Designing a nanobody against an HTH cro/C1-type domain-containing protein

The target is an HTH cro/C1-type domain-containing protein from Bacillota, possibly just one domain of it: MRRKGAERDSIYMVVAKNIKYYRKSRNMTQAQLAEKTEYSHEFIRRIEAPNSRKNFSLDTVSNIARALDIDIELLFEKREVETEKQP

The starting nanobody, numbered sequentially along its chain, is: QVQLQESGGGLVQAGGSLRLSCAASAALSAIKVFGWYRQAPGKERAAAAAANNAGNTLAADSVKGRFTISRDNAKNTVYLQMNSLKPEDTAVYYCAAPVYTGGTRRYWGQGTQVTVSS

Structure prediction before any mutation:
């Protein structure tokens, strides 16, 4: 039987949710984040997509955190949102 | 306040292994994210590996597959297992934990020197 509530989101899912959260809090579009990081718009879109292939590294996360002007650790914090309480 | 103290650095030949330790003065369960950083001579301090308290980890490309971060909550200690060491891994290694009270100051350890000879 699969353990409910104890399932871990992948690190890529955790980071993706946080990138989107902080990007939106800065009123920044994906295109603007891409420009600031010098990544392609499609790369940023894939990073934020919950179901895309996740093959980015900590180096990528660090560059995005710098562009968002936040400490990189904030992108790793598992946020307590309703979706994590799956029955 | 959280205090962090690194240990386990030293001189090792290329291809060798070391395990760094970072002892925390507070319970690790209260610290949601840890990072290992390194600063090579003439370079900026950069993240090498990070982990959250849910077991998720991520590493820099330069160390992926060679470095593994782990934690032991009973000992309030975070580890960095470094395998297949290369001369370019020579750096001062720091552990860090975030400060959640606003601002960007993180709790940092004093650093431990790792020197990899060819």

Every structure and binding outcome here is a computational prediction, and none has been measured in an experiment.

The first candidate carries p.Pro98Leu in the binder's CDR3 and is favored by the calculation. Proline touches only the target's Glu73, whereas leucine also reaches Leu74, a hydrophobic pairing that probably explains the gain. The binder's Tyr37 and Arg106 also settle against the target's Glu73 and Asp71, respectively, although its Lys32 loses a salt bridge to Glu77. This design becomes the incumbent, the best so far and the basis for further changes.

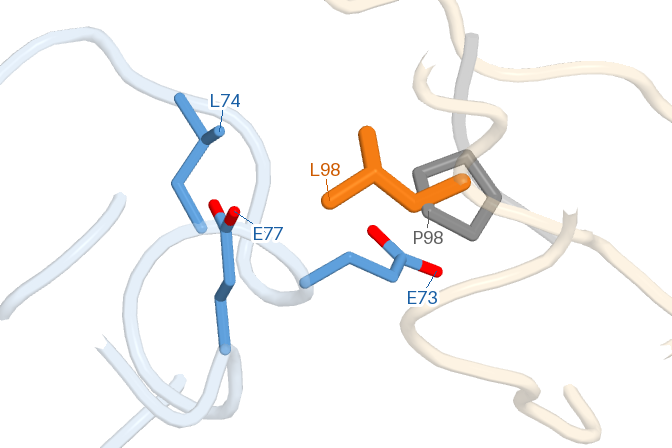
The p.Pro98Leu change beside the target's Glu73, Leu74 and Glu77, with the old side chain gray, the new one orange and target residues blue. Each close-up shows one of several predicted models, with close polar atoms joined by dashes; the description keeps to bonds found in a majority of the models.

Combining p.Val33Ile in CDR1 with p.Ala59Leu in CDR2 makes the modelled interaction weaker. The binder shifts, and position 33 leaves the target's Glu73, Phe76 and Glu77 for Ile11. Position 59 keeps its backbone hydrogen bond to the target's Leu58. CDR3 picks up contacts with Phe76 and Lys78, but the binder's Ala50 and Asn52 lose their hold on Phe76. Neither change can be blamed alone, and both are dropped.

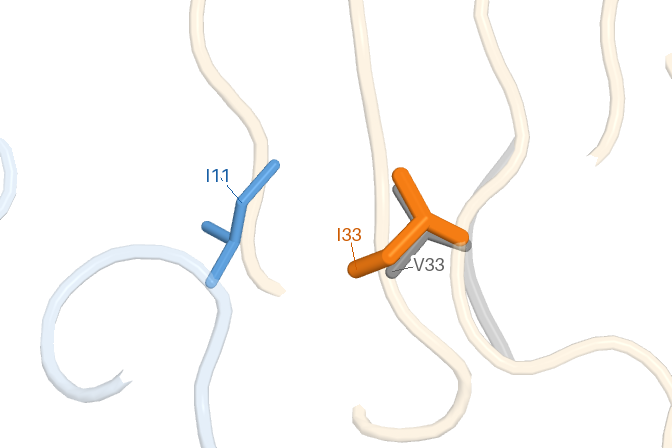
The p.Val33Ile change near the target's Ile11, with the old binder overlaid on the new pose.

In CDR2, p.Leu58Phe is strongly disfavored by the calculation. The binder's leucine nestles among the target's Ile11, Tyr12, Ser57, Leu58 and Phe76. The ring keeps most of these neighbors and adds Phe56 and Val61, but the binder's Ala59 and Asp61 lose their hydrogen bonds to the target's Ser57-to-Asp59 stretch. The extra bulk seems to pry that stretch away from the binder, at a cost that new hydrophobic contact does not repay.

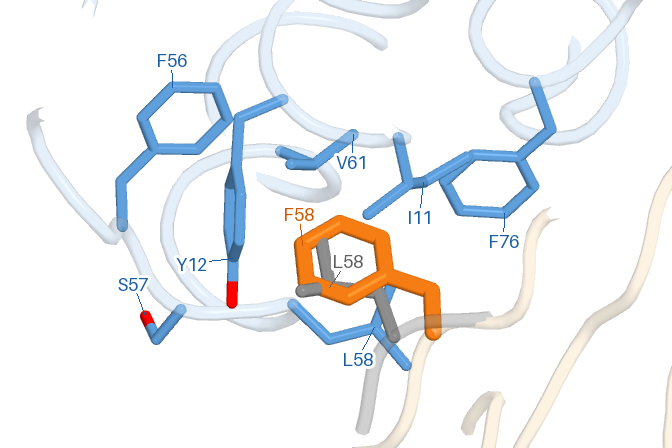
The p.Leu58Phe change among the target's Ile11, Tyr12, Phe56, Ser57, Leu58, Val61 and Phe76.

With p.Asn56Asp, also in CDR2, the modelled interaction is essentially unchanged. Asparagine hydrogen-bonds to the backbone of the target's Asp9, while aspartate forms a salt bridge with Arg8 instead, and both rest against Ile11. One polar contact apparently substitutes for the other, and the incumbent stays.

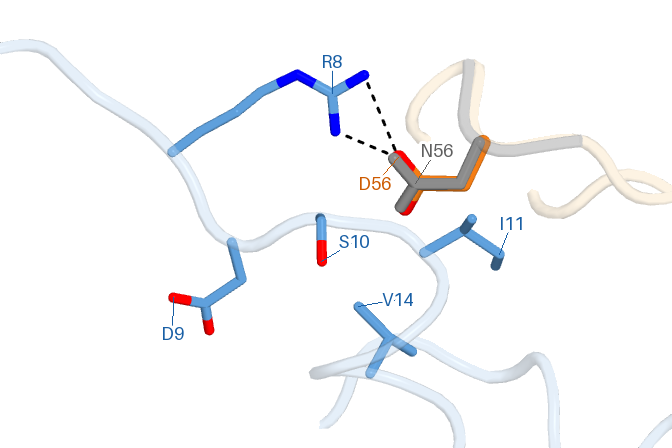
The p.Asn56Asp change near the target's Arg8, Asp9, Ser10, Ile11 and Val14.

Back in CDR3, p.Leu98Ser weakens the modelled interaction. Serine still touches the target's Glu73, but this short, polar side chain no longer meets Leu74. That supports the idea that leucine earns its place through hydrophobic contact with Leu74.

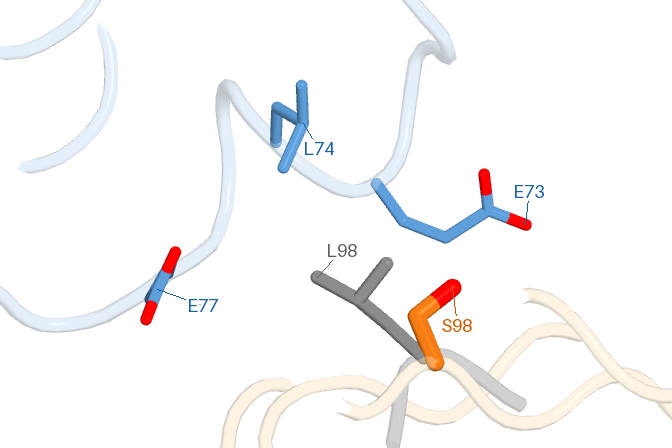
The p.Leu98Ser change beside the target's Glu73, Leu74 and Glu77.

The calculation heavily disfavors p.Arg106Asn in CDR3. The long, positively charged arginine lies against the target's Asp71 and Glu73 and forms salt bridges with both. Asparagine, shorter and neutral, only grazes them. This acidic patch appears to need a partner with both reach and positive charge.

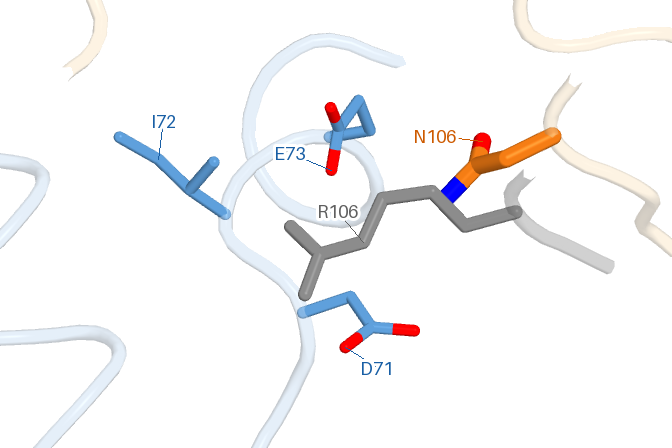
The p.Arg106Asn change near the target's Asp71, Ile72 and Glu73.

The candidate with p.Lys32Pro in CDR1 is disfavored by the calculation. Lysine only brushes the target's Glu77 in the incumbent, and proline makes no lasting contact. The larger effects are nearby: the binder's Val33 comes away from Glu73 and Glu77, and its Tyr37 loses a hydrogen bond to Glu73, although its Thr104 now touches that glutamate. Proline restricts the backbone, so it may reshape the loop that positions Val33.

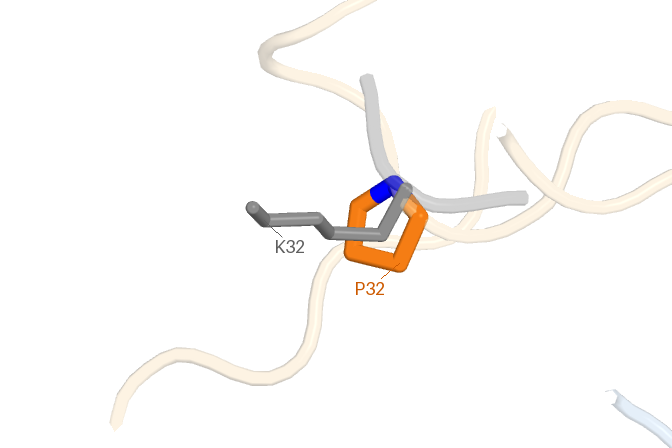
The p.Lys32Pro change, with the old binder overlaid on the new pose and no target residue close enough to draw.

When CDR3 receives p.Leu98Phe, the modelled interaction gets weaker. The ring touches the target's Glu73 but misses Leu74, and the binder's Tyr37 and Arg106 lose their packing against Glu73 and Asp71, respectively. Hydrophobicity alone is evidently not enough. Of the proline, serine, phenylalanine and leucine seen here, only leucine engages Leu74, which suggests that shape matters too.

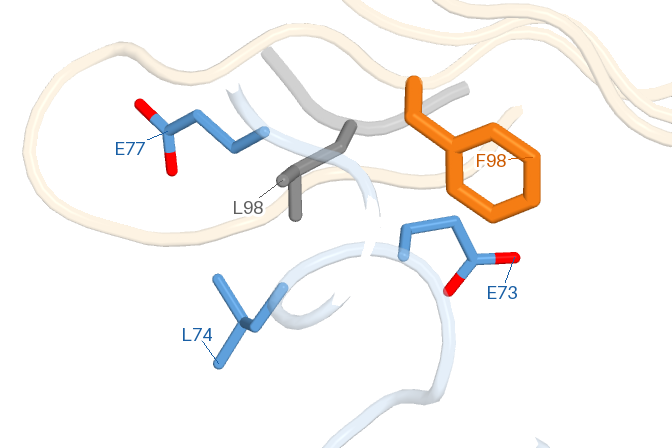
The p.Leu98Phe change beside the target's Glu73, Leu74 and Glu77.

Another CDR3 change, p.Thr104Tyr, makes the modelled interaction stronger. Threonine hardly reaches the target's Leu74, whereas tyrosine lies against Leu74 and Glu77 and hydrogen-bonds to the latter. The binder's Lys32 also regains close contact with Glu77. Tyrosine seems well matched to this mixed surface, offering a ring for the leucine and a hydroxyl for the carboxylate. This candidate becomes the incumbent and retains Leu98.

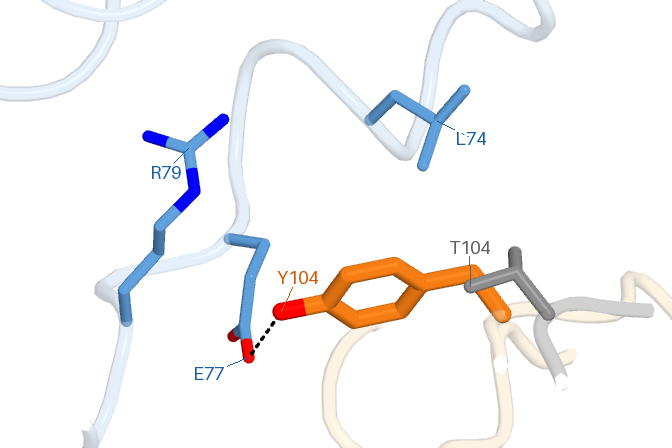
The p.Thr104Tyr change near the target's Leu74, Glu77 and Arg79.

The calculation is roughly indifferent to p.Asn56Phe in CDR2. The ring spreads over the target's Asp9, Ser10, Ile11 and Lys78 but cannot make asparagine's hydrogen bond to the Asp9 backbone. Broader contact with a largely polar surface may simply offset the lost bond, and the change is not kept.

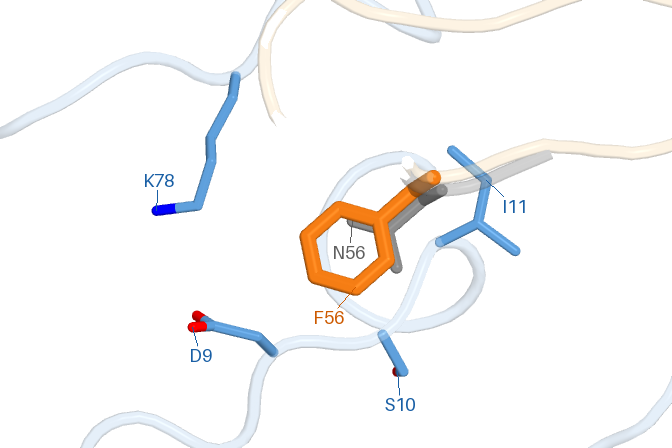
The p.Asn56Phe change near the target's Asp9, Ser10, Ile11 and Lys78.

With p.Val33Arg in CDR1, the modelled interaction becomes far weaker. Valine fits against the target's Glu73, Phe76 and Glu77, but with arginine the prediction cannot place the binder reliably, so there are no new contacts to interpret. Nearby glutamates might seem to invite a positive charge, yet the space that holds a compact valine probably cannot take so long a side chain.

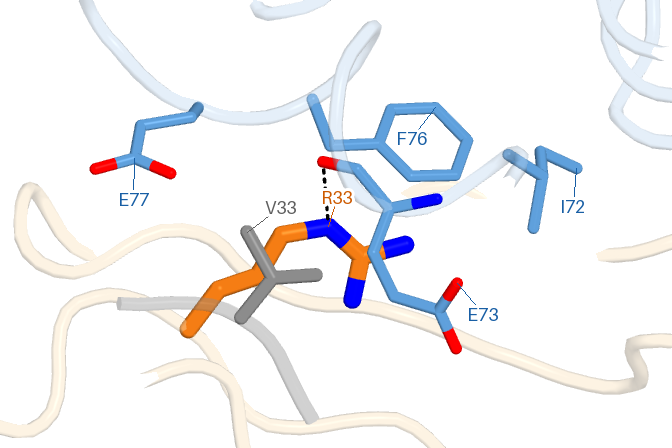
The p.Val33Arg change with the target's Ile72, Glu73, Phe76 and Glu77.

Introducing p.Asn56Arg into CDR2 leaves the modelled interaction about where it was. Arginine preserves the hydrogen bond to the backbone of the target's Asp9 and the contact with Ile11, and also leans against Asp9. Acidic, aromatic and basic replacements have now all made little difference, suggesting a tolerant position. The incumbent keeps its asparagine.

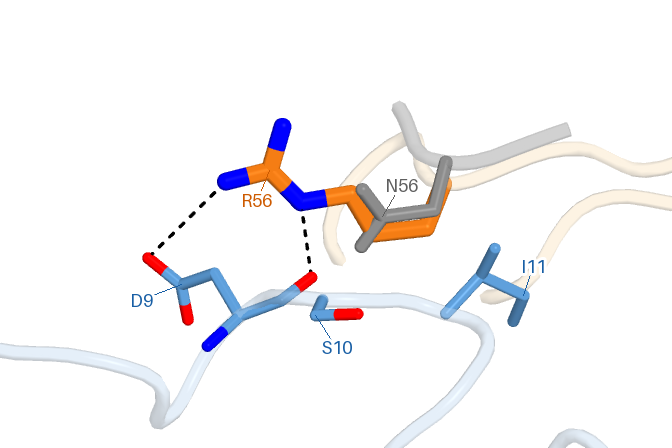
The p.Asn56Arg change near the target's Asp9, Ser10 and Ile11.

The CDR1 change p.Lys32Phe is strongly disfavored by the calculation. Both lysine and phenylalanine rest against the target's Glu77, so the contacts do not explain the drop. Losing a positive charge beside an acidic residue could contribute, as it could with proline, but that remains a guess.

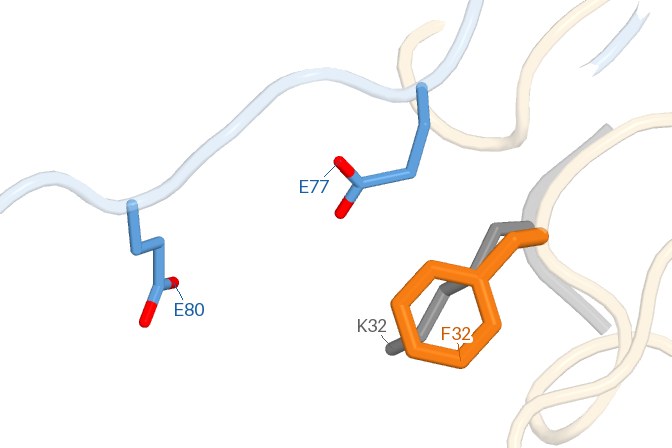
The p.Lys32Phe change near the target's Glu77 and Glu80.

The modelled interaction weakens with p.Leu58Pro in CDR2. Proline still meets the target's Ile11, Tyr12 and Ser57, but no longer its Phe56, Leu58 or Phe76. The small ring probably leaves unfilled much of the hydrophobic space that the binder's leucine occupies.

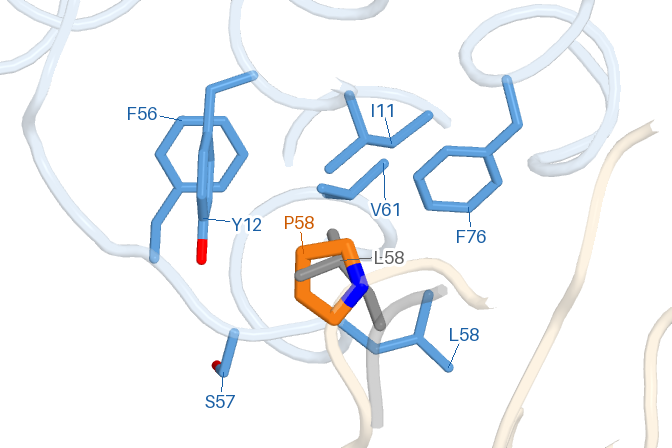
The p.Leu58Pro change among the target's Ile11, Tyr12, Phe56, Ser57, Leu58, Val61 and Phe76.

In CDR3, p.Tyr104Arg is disfavored by the calculation. Arginine keeps contact with the target's Leu74 and forms a salt bridge with Glu77, but it loses tyrosine's packing against that glutamate and brings a positive charge near the target's Arg79. The binder's Lys32 and Tyr37 also slip away from Glu77 and Ile72, respectively. Repulsion and looser packing plausibly outweigh the salt bridge.

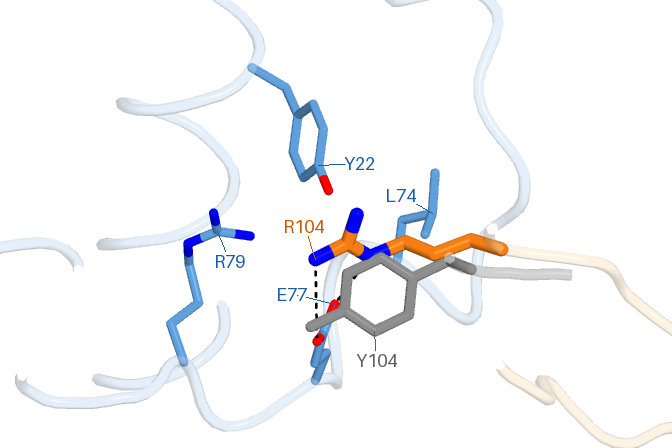
The p.Tyr104Arg change near the target's Tyr22, Leu74, Glu77 and Arg79.

Placing p.Leu58Glu in CDR2 gives a weaker modelled interaction. Glutamate touches the target's Ser57, Leu58 and Phe76 but gives up Ile11, Tyr12 and Phe56. The binder's Asn53 gains a hydrogen bond to the Lys78 backbone, while its Tyr37 loses contact with Ile72. A carboxylate is likely a poor match for these nonpolar surroundings, where leucine has now outperformed larger, smaller and charged alternatives.

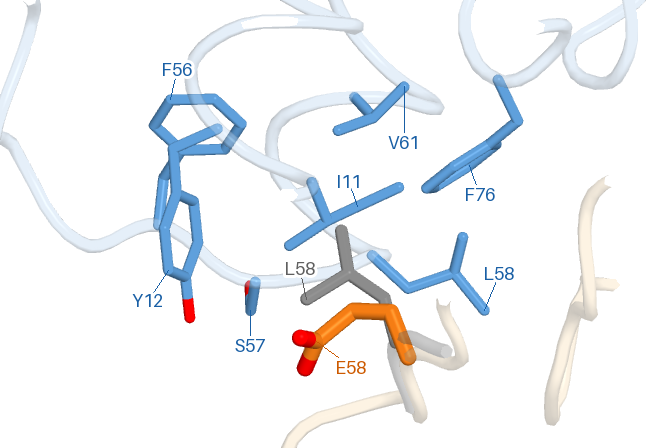
The p.Leu58Glu change among the target's Ile11, Tyr12, Phe56, Ser57, Leu58, Val61 and Phe76.

Together, p.Ala54Glu and p.Asn56Gln in CDR2 are favored by the calculation. Alanine has no consistent partner, whereas glutamate forms a salt bridge with the target's Lys78. Glutamine repeats asparagine's contacts with the Asp9 backbone and Ile11, and the binder's Arg106 loses some packing against Glu73. The new salt bridge is a plausible source of the gain, but neither change is tested alone, so the credit stays with the pair. Both enter the new incumbent.

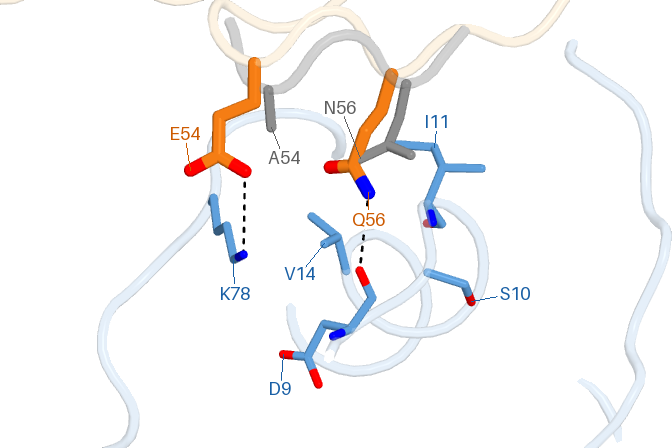
The site of p.Asn56Gln and p.Ala54Glu, with the target's Asp9, Ser10, Ile11, Val14 and Lys78.

Adding p.Ala96Lys in CDR3 makes no appreciable difference to the modelled interaction. Alanine scarcely meets the target's Glu73, while lysine lies against it and forms salt bridges with both Asp71 and Glu73. However, the binder's Arg106 loses its own salt bridge to Glu73. The two positive side chains seem to compete for the same patch, and the incumbent stands.

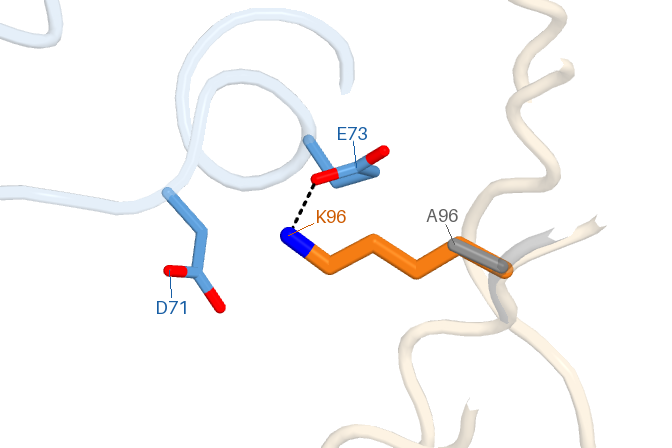
The p.Ala96Lys change beside the target's Asp71 and Glu73.

Pairing p.Lys32Arg in CDR1 with p.Arg106Tyr in CDR3 makes the modelled interaction much weaker. Arg32 gains a salt bridge with the target's Glu77, while the binder's Val33 loses touch with that residue. Tyr106 lies against Asp71 and Glu73 but cannot replace arginine's salt bridges. Their loss fits the earlier result with asparagine at 106, though position 32 is also sensitive and the two effects cannot be separated. Neither change is kept.

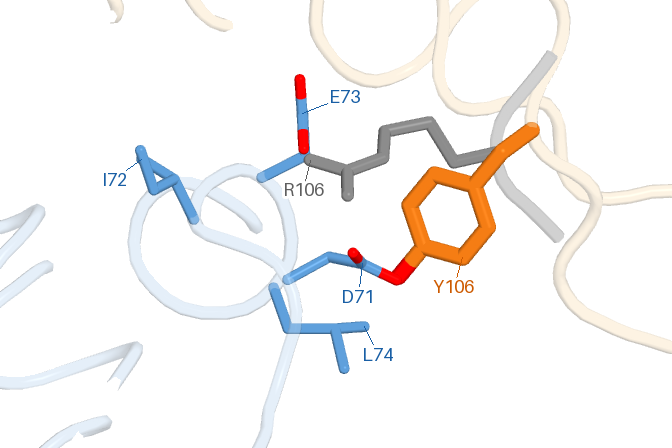
The p.Arg106Tyr change near the target's Asp71, Ile72, Glu73 and Leu74.

The best design overall therefore carries p.Ala54Glu, p.Asn56Gln, p.Pro98Leu and p.Thr104Tyr. The calculation strongly favors it over the starting nanobody and models its interface with confidence. Its sequence is: QVQLQESGGGLVQAGGSLRLSCAASAALSAIKVFGWYRQAPGKERAAAAAANNEGQTLAADSVKGRFTISRDNAKNTVYLQMNSLKPEDTAVYYCAALVYTGGYRRYWGQGTQVTVSS

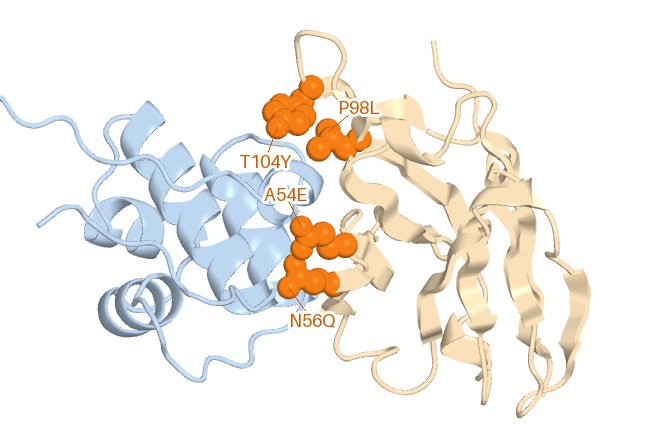
The whole final complex, with the target pale blue, the binder pale orange and the side chains that differ from the start as orange spheres.

Against this target, the predictions favor a close hydrophobic fit flanked by well-placed polar groups. The binder's Leu58 fills the site formed by the target's Ile11, Tyr12, Phe56, Leu58 and Phe76, while the adjoining binder residue, Ala59, pairs backbone to backbone with the target's Leu58. A compact valine at binder position 33 suits the surface around Phe76, which the binder's Ala50 and Asn52 also hold. The target's Leu74 is best served by leucine at 98 and tyrosine at 104, whose hydroxyl also reaches Glu77.

Among the polar contacts, the predictions favor arginine at binder position 106 for the target's Asp71 and Glu73, with the framework's Tyr37 also hydrogen-bonding to Glu73, and lysine at 32 beside Glu77. Glutamate at 54, facing the target's Lys78, is favored in combination with glutamine at 56, an otherwise permissive position. The calculations argue against changing the size or polarity of the binder's leucines at 58 and 98, putting proline or phenylalanine at 32, placing arginine at 33 or 104, and removing the charge at 106. An added salt bridge brings no predicted benefit when it merely replaces another contact or comes with a poorer fit.